The target is a bacterial phosphoribosyl-AMP cyclohydrolase, an enzyme of histidine biosynthesis.

Target sequence: MIKIDWKKQGGLLPAIAQDVETKEVLMLAYVNKDALRLSFETGYAHYYSRSRDQLWKKGETSGHLQKIVSVFLDCDGDTILYLVNQTGAACHTGERTCFFTRLEDVGESDT

The binder is a 113-residue nanobody, numbered sequentially rather than by an antibody scheme.

Starting sequence: QVQLQESGGGLVQAGGSLRLSCAASGNPRSFEYMGWYRQAPGKEREFVAAIMLGGLAFYADSVKGRFTISRDNAKNTVYLQMNSLKPEDTAVYYCASGFGSYWGQGTQVTVSS

The site centres on a target helix bearing Lys33, Leu36, Arg37, Phe40 and Glu41, with Gly43 in the following loop and Ile68 on a nearby strand. Nothing here has been made or tested: structures and outcomes alike are computed. Each trial mutates the working design, the best binder so far, and is compared with it.

## Trial 1: Phe58→Pro

Problem: Phe58, in the binder's CDR2, rests against target Leu36 and Arg37. Does proline strengthen binding?

Solution: No, predicted binding weakens, and no reliable pose emerges. Proline probably covers too little of the helix and constrains the backbone.

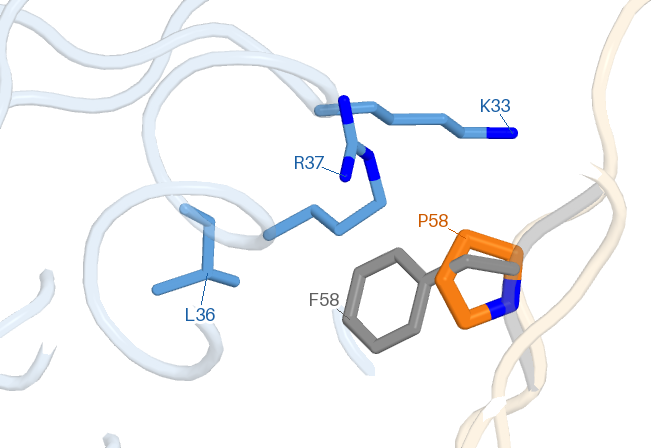
Phe58→Pro overlaid on the earlier pose near Lys33, Leu36 and Arg37, with the old side chain gray, the new orange and target residues blue. Only one of the repeated predictions is pictured each time, with dashes for its possible hydrogen bonds; the text follows the consensus of the predictions, so the two can differ.

## Trial 2: Phe58→Trp

Problem: How does tryptophan, replacing the same ring against target Leu36 and Arg37, affect the favourability of binding?

Solution: It rises sharply in the prediction, and Trp58 is kept. The larger ring retains both contacts, adds target Lys33 and hydrogen-bonds to its backbone, which phenylalanine's ring cannot do. Binder Ala57 also gains a backbone hydrogen bond to Lys33. Together these likely anchor CDR2.

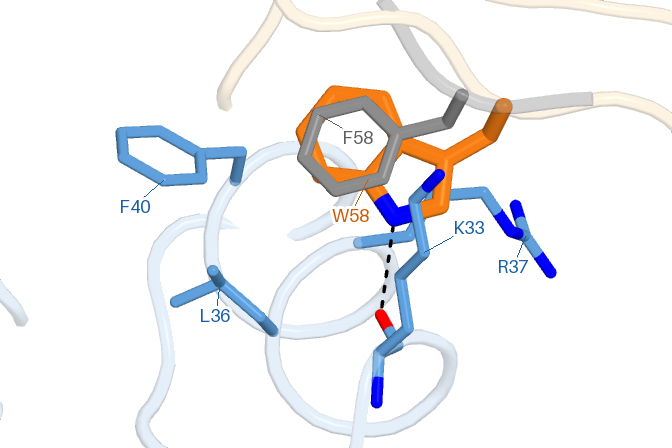
Phe58→Trp with target Lys33, Leu36, Arg37 and Phe40.

## Trial 3: Gly100→Ser

Problem: Gly100, in CDR3, forms a backbone-to-backbone hydrogen bond with target Glu41. Would serine hurt the binder's grip?

Solution: Yes, the predicted grip is far weaker, with no convincing pose. This close approach may need glycine's small size or backbone freedom.

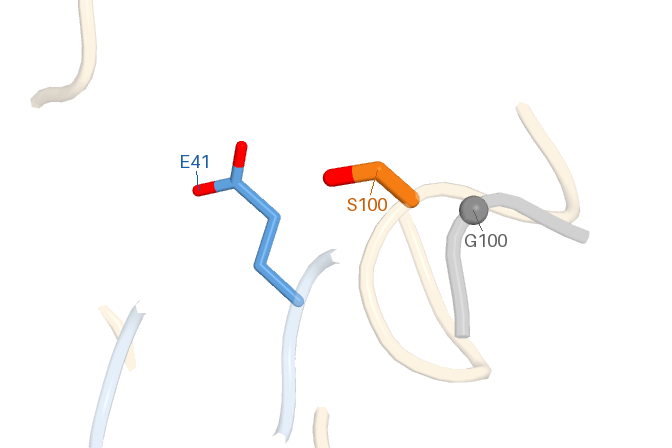
Gly100→Ser overlaid on the earlier pose beside target Glu41.

## Trial 4: Glu32→Met

Problem: Glu32, in CDR1, has no lasting target contact. Does methionine reduce affinity?

Solution: No, predicted affinity increases, and Met32 joins the working design. It leans on target Phe40, whose ring plausibly prefers a nonpolar neighbour to a carboxylate. Binder Tyr33 also gains a hydrogen bond to target Arg37, while binder Phe99 trades target Thr42 for Ile68.

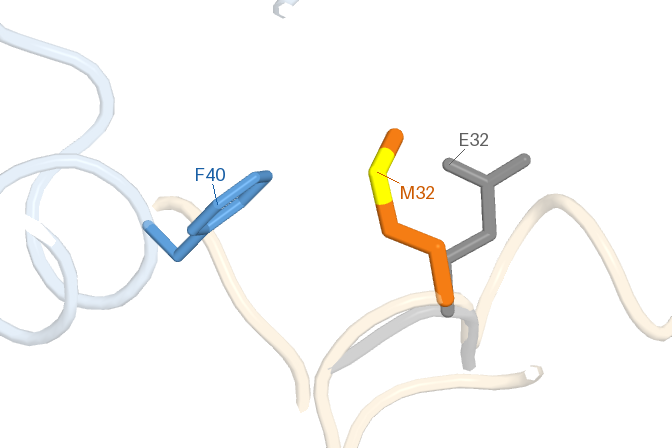
Glu32→Met beside target Phe40.

## Trial 5: Phe99→Val

Problem: Phe99, in CDR3, contacts target Phe40, Gly43 and Ile68, and its backbone hydrogen-bonds to those of Phe40 and Glu41. Would valine be an upgrade?

Solution: No, it is a large predicted downgrade, without a dependable pose. Valine is hydrophobic but probably too short to span this patch.

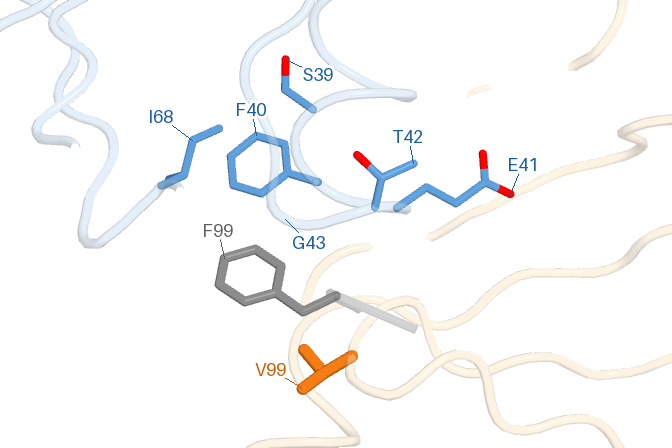
Phe99→Val with target Ser39 through Gly43 and Ile68.

## Trial 6: Gly98→Ala

Problem: Gly98, also in CDR3, only grazes target Phe40 and Glu41. Does alanine gain or lose affinity?

Solution: It loses a great deal of predicted affinity, and the pose becomes uncertain. Such faint contacts hardly explain this, though a methyl group might crowd or reshape the loop.

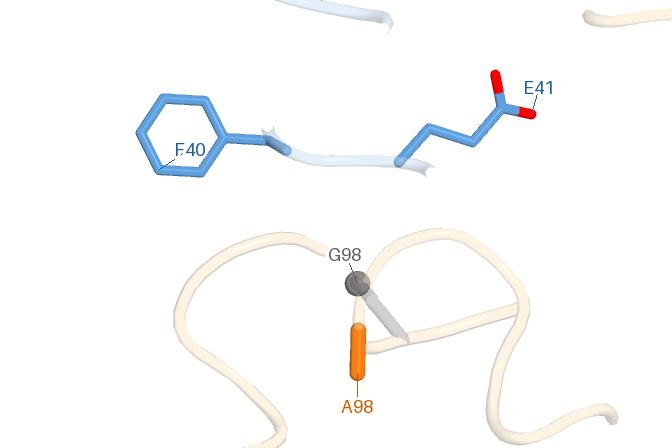
Gly98→Ala overlaid on the earlier pose near target Phe40 and Glu41.

## Trial 7: Phe99→Arg

Problem: Does arginine bind more strongly than the Phe99 ring lying against target Phe40, Gly43 and Ile68?

Solution: No, predicted binding is much weaker, with no trustworthy pose. Arginine has the length, but its charge likely suits this nonpolar patch poorly.

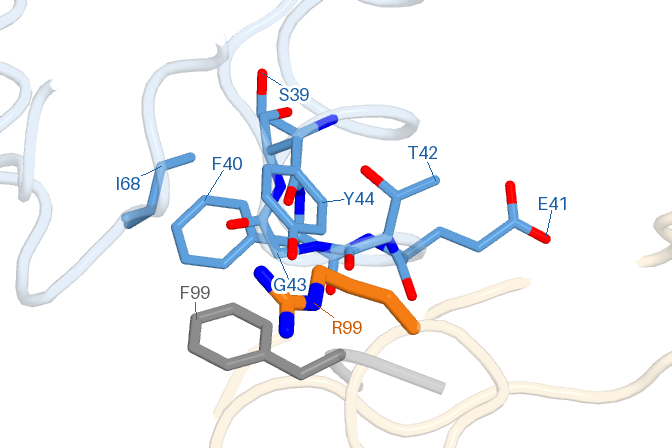
Phe99→Arg overlaid on the earlier pose with target Ser39 through Tyr44 and Ile68.

## Trial 8: Trp58→Glu

Problem: Trp58 covers target Lys33, Leu36 and Arg37 and hydrogen-bonds to the Lys33 backbone. How does glutamate affect the favourability of binding?

Solution: It drops steeply in the prediction, leaving no clear pose. Despite their positive charges, Lys33 and Arg37 seem to serve here as surfaces for a ring to lie on.

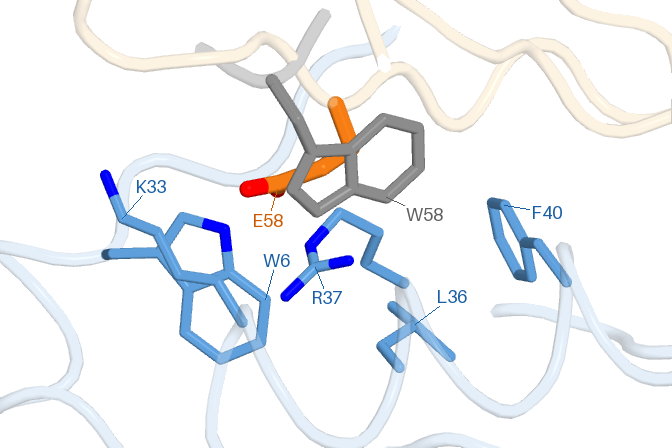
Trp58→Glu with target Trp6, Lys33, Leu36, Arg37 and Phe40.

## Trial 9: Met52→Leu and Ala57→Asp

Problem: In CDR2, Met52 touches target Phe40, and the Ala57 backbone hydrogen-bonds to target Lys33. Would leucine at 52 with aspartate at 57 hurt the grip?

Solution: No, the predicted grip improves, and both mutations carry forward. The contacts are unchanged, so they do not explain the gain. Leucine may fit more snugly, or aspartate may complement the lysine's charge, but this trial cannot separate them.

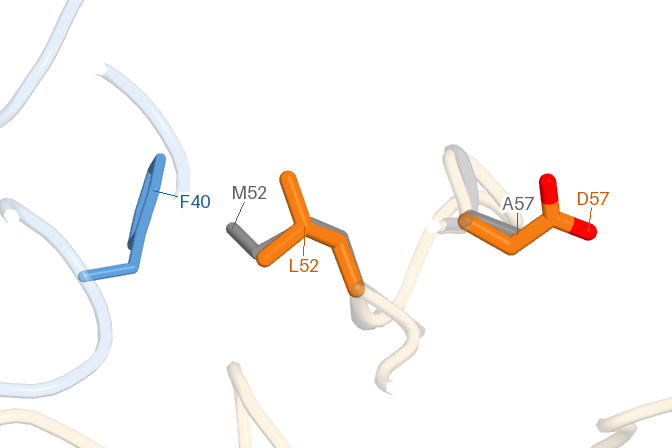
Met52→Leu and Ala57→Asp, with target Phe40.

## Trial 10: Leu52→Met

Problem: Leu52 sits against target Phe40. Does restoring methionine, while keeping Asp57, reduce affinity?

Solution: Yes, predicted affinity falls sharply, and no reliable pose remains. Leucine therefore matters when Asp57 is present, perhaps because it is less flexible. Methionine was tolerated alongside Ala57, so the two positions may depend on each other.

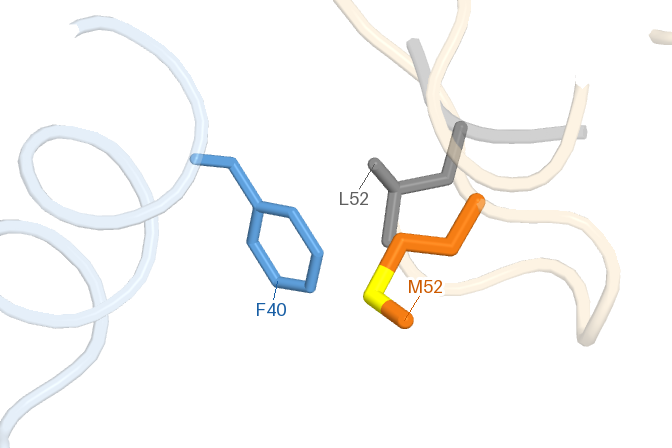
Leu52→Met beside target Phe40.

## Trial 11: Phe99→Ile and Gly100→Tyr

Problem: Phe99 and Gly100 bond to the target backbone at Phe40 and Glu41, with the ring reaching Ile68. Would isoleucine and tyrosine, respectively, be an upgrade?

Solution: No, they are a major predicted downgrade. Ile99 touches only target Thr42 and Gly43, Tyr100 finds no stable partner, and both lose their backbone bonds. Either mutation could have dislodged the loop.

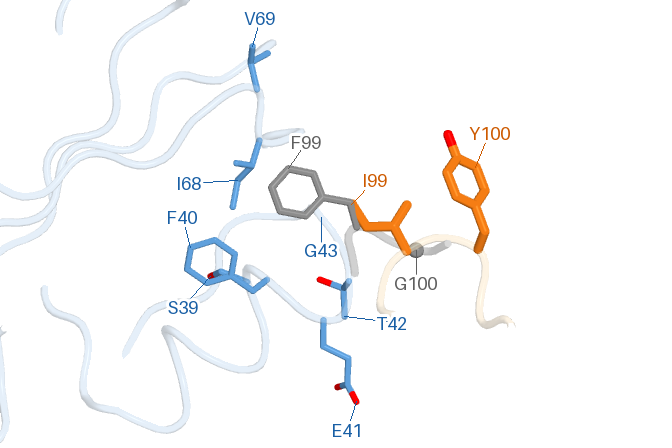
Phe99→Ile and Gly100→Tyr with target Ser39 through Gly43, Ile68 and Val69.

## Trial 12: Trp58→Arg

Problem: Does affinity rise or fall when arginine replaces Trp58 against target Lys33, Leu36 and Arg37?

Solution: Predicted affinity falls a long way, and the pose is unresolved. Arginine can donate hydrogen bonds, but it gives up the broad ring and may be repelled by its positive neighbours.

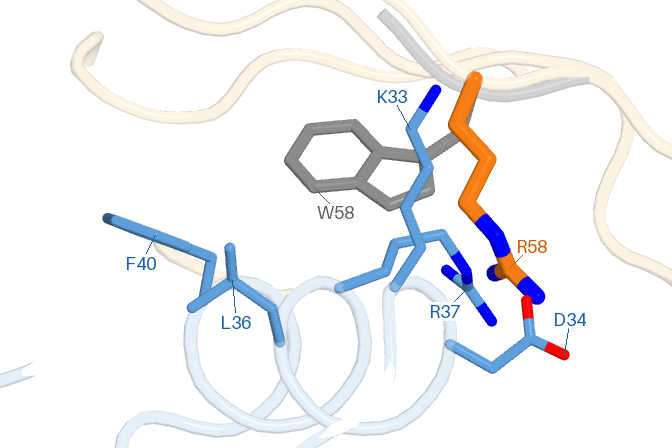
Trp58→Arg overlaid on the earlier pose with target Lys33, Asp34, Leu36, Arg37 and Phe40.

## Trial 13: Leu52→Phe and Trp58→Tyr

Problem: Leu52 meets target Phe40, and Trp58 spans target Lys33, Leu36 and Arg37. Do phenylalanine at 52 and tyrosine at 58 strengthen binding?

Solution: No, predicted binding weakens greatly, with no convincing pose. Tyrosine may miss tryptophan's hydrogen bond, or phenylalanine may fit awkwardly; neither is tested alone.

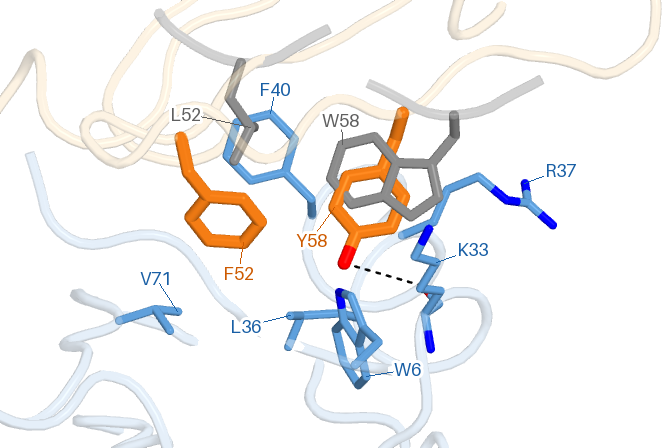
Leu52→Phe and Trp58→Tyr with target Lys33, Leu36, Arg37 and Phe40.

## Trial 14: Met32→Glu and Leu52→Tyr

Problem: Met32 and Leu52 both touch target Phe40. How do glutamate at 32 and tyrosine at 52 affect the favourability of binding?

Solution: It goes down in the prediction. Tyr52 still contacts Phe40, and binder Trp58 now reaches it too, but Glu32 makes no lasting contact. Losing methionine fits trial 4 as an explanation, though tyrosine's share is unknown.

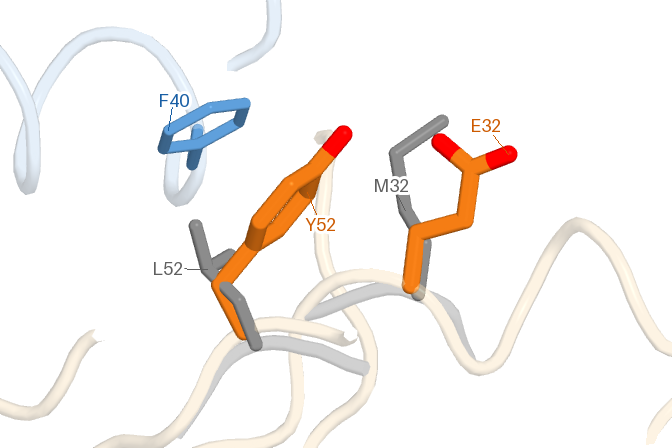
Met32→Glu and Leu52→Tyr beside target Phe40.

## Trial 15: Leu52→Ser and Phe99→Pro

Problem: Leu52 and Phe99 both press on target Phe40, and Phe99 also bonds to the target backbone. Would serine at 52 and proline at 99 hurt the grip?

Solution: Yes, the predicted grip weakens. Ser52 and binder Met32 lose Phe40, and Pro99 merely brushes target Phe40 through Gly43. Binder Trp58 picks up Phe40, while binder Tyr33 and the Ser101 backbone gain hydrogen bonds to target Glu41. These apparently cannot repay the lost packing and backbone bonds.

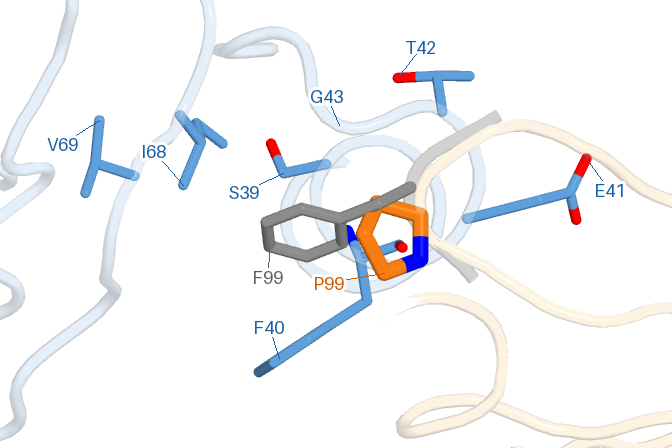
Phe99→Pro with target Ser39 through Gly43, Ile68 and Val69.

## Trial 16: Asp57→Thr and Trp58→Tyr

Problem: The Asp57 backbone and Trp58 both hydrogen-bond to target Lys33. Do threonine at 57 and tyrosine at 58 reduce affinity?

Solution: Yes, predicted affinity drops heavily, without a dependable pose. Tyr58 also features in the loss in trial 13, making it a suspect, but threonine could contribute.

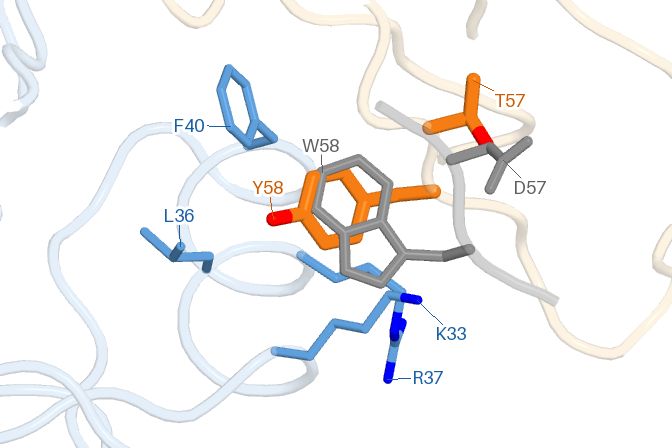
Asp57→Thr and Trp58→Tyr with target Lys33, Leu36, Arg37 and Phe40.

## What the target wants

The best design comes from trial 9 and carries Glu32→Met, Met52→Leu, Ala57→Asp and Phe58→Trp. It is predicted to bind far better than the start, with a confidently modelled interface.

Final sequence: QVQLQESGGGLVQAGGSLRLSCAASGNPRSFMYMGWYRQAPGKEREFVAAILLGGLDWYADSVKGRFTISRDNAKNTVYLQMNSLKPEDTAVYYCASGFGSYWGQGTQVTVSS

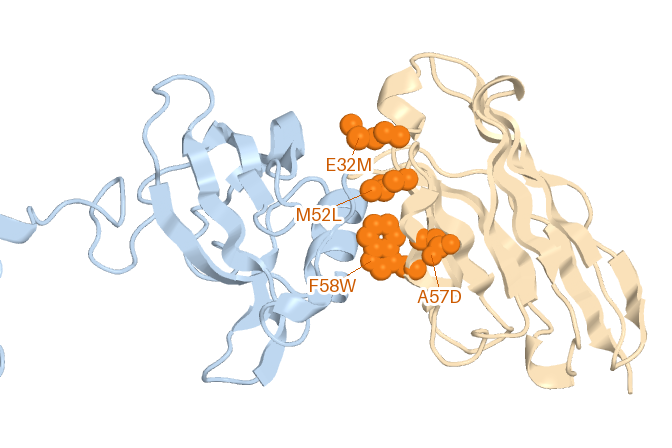
The final complex, with the target pale blue, the binder pale orange and mutated side chains as orange spheres.

The predictions favor surrounding target Phe40 with nonpolar binder side chains: methionine at 32, leucine at 52 and phenylalanine at 99. Further along the helix, they favor tryptophan at 58, which covers target Lys33, Leu36 and Arg37 and adds a hydrogen bond. Position 57 bonds through its backbone, and aspartate's own benefit is unproven.

Binder Tyr33, Tyr37 and Phe47 are never varied, but all contact target Arg37 or Glu41, the tyrosines supplying hydrogen bonds. In CDR3, the predictions favor glycines at 98 and 100, which probably let the loop meet the target's backbone. They argue against side chains on those glycines, smaller or charged residues at 58 and 99, and methionine at 52 alongside Asp57.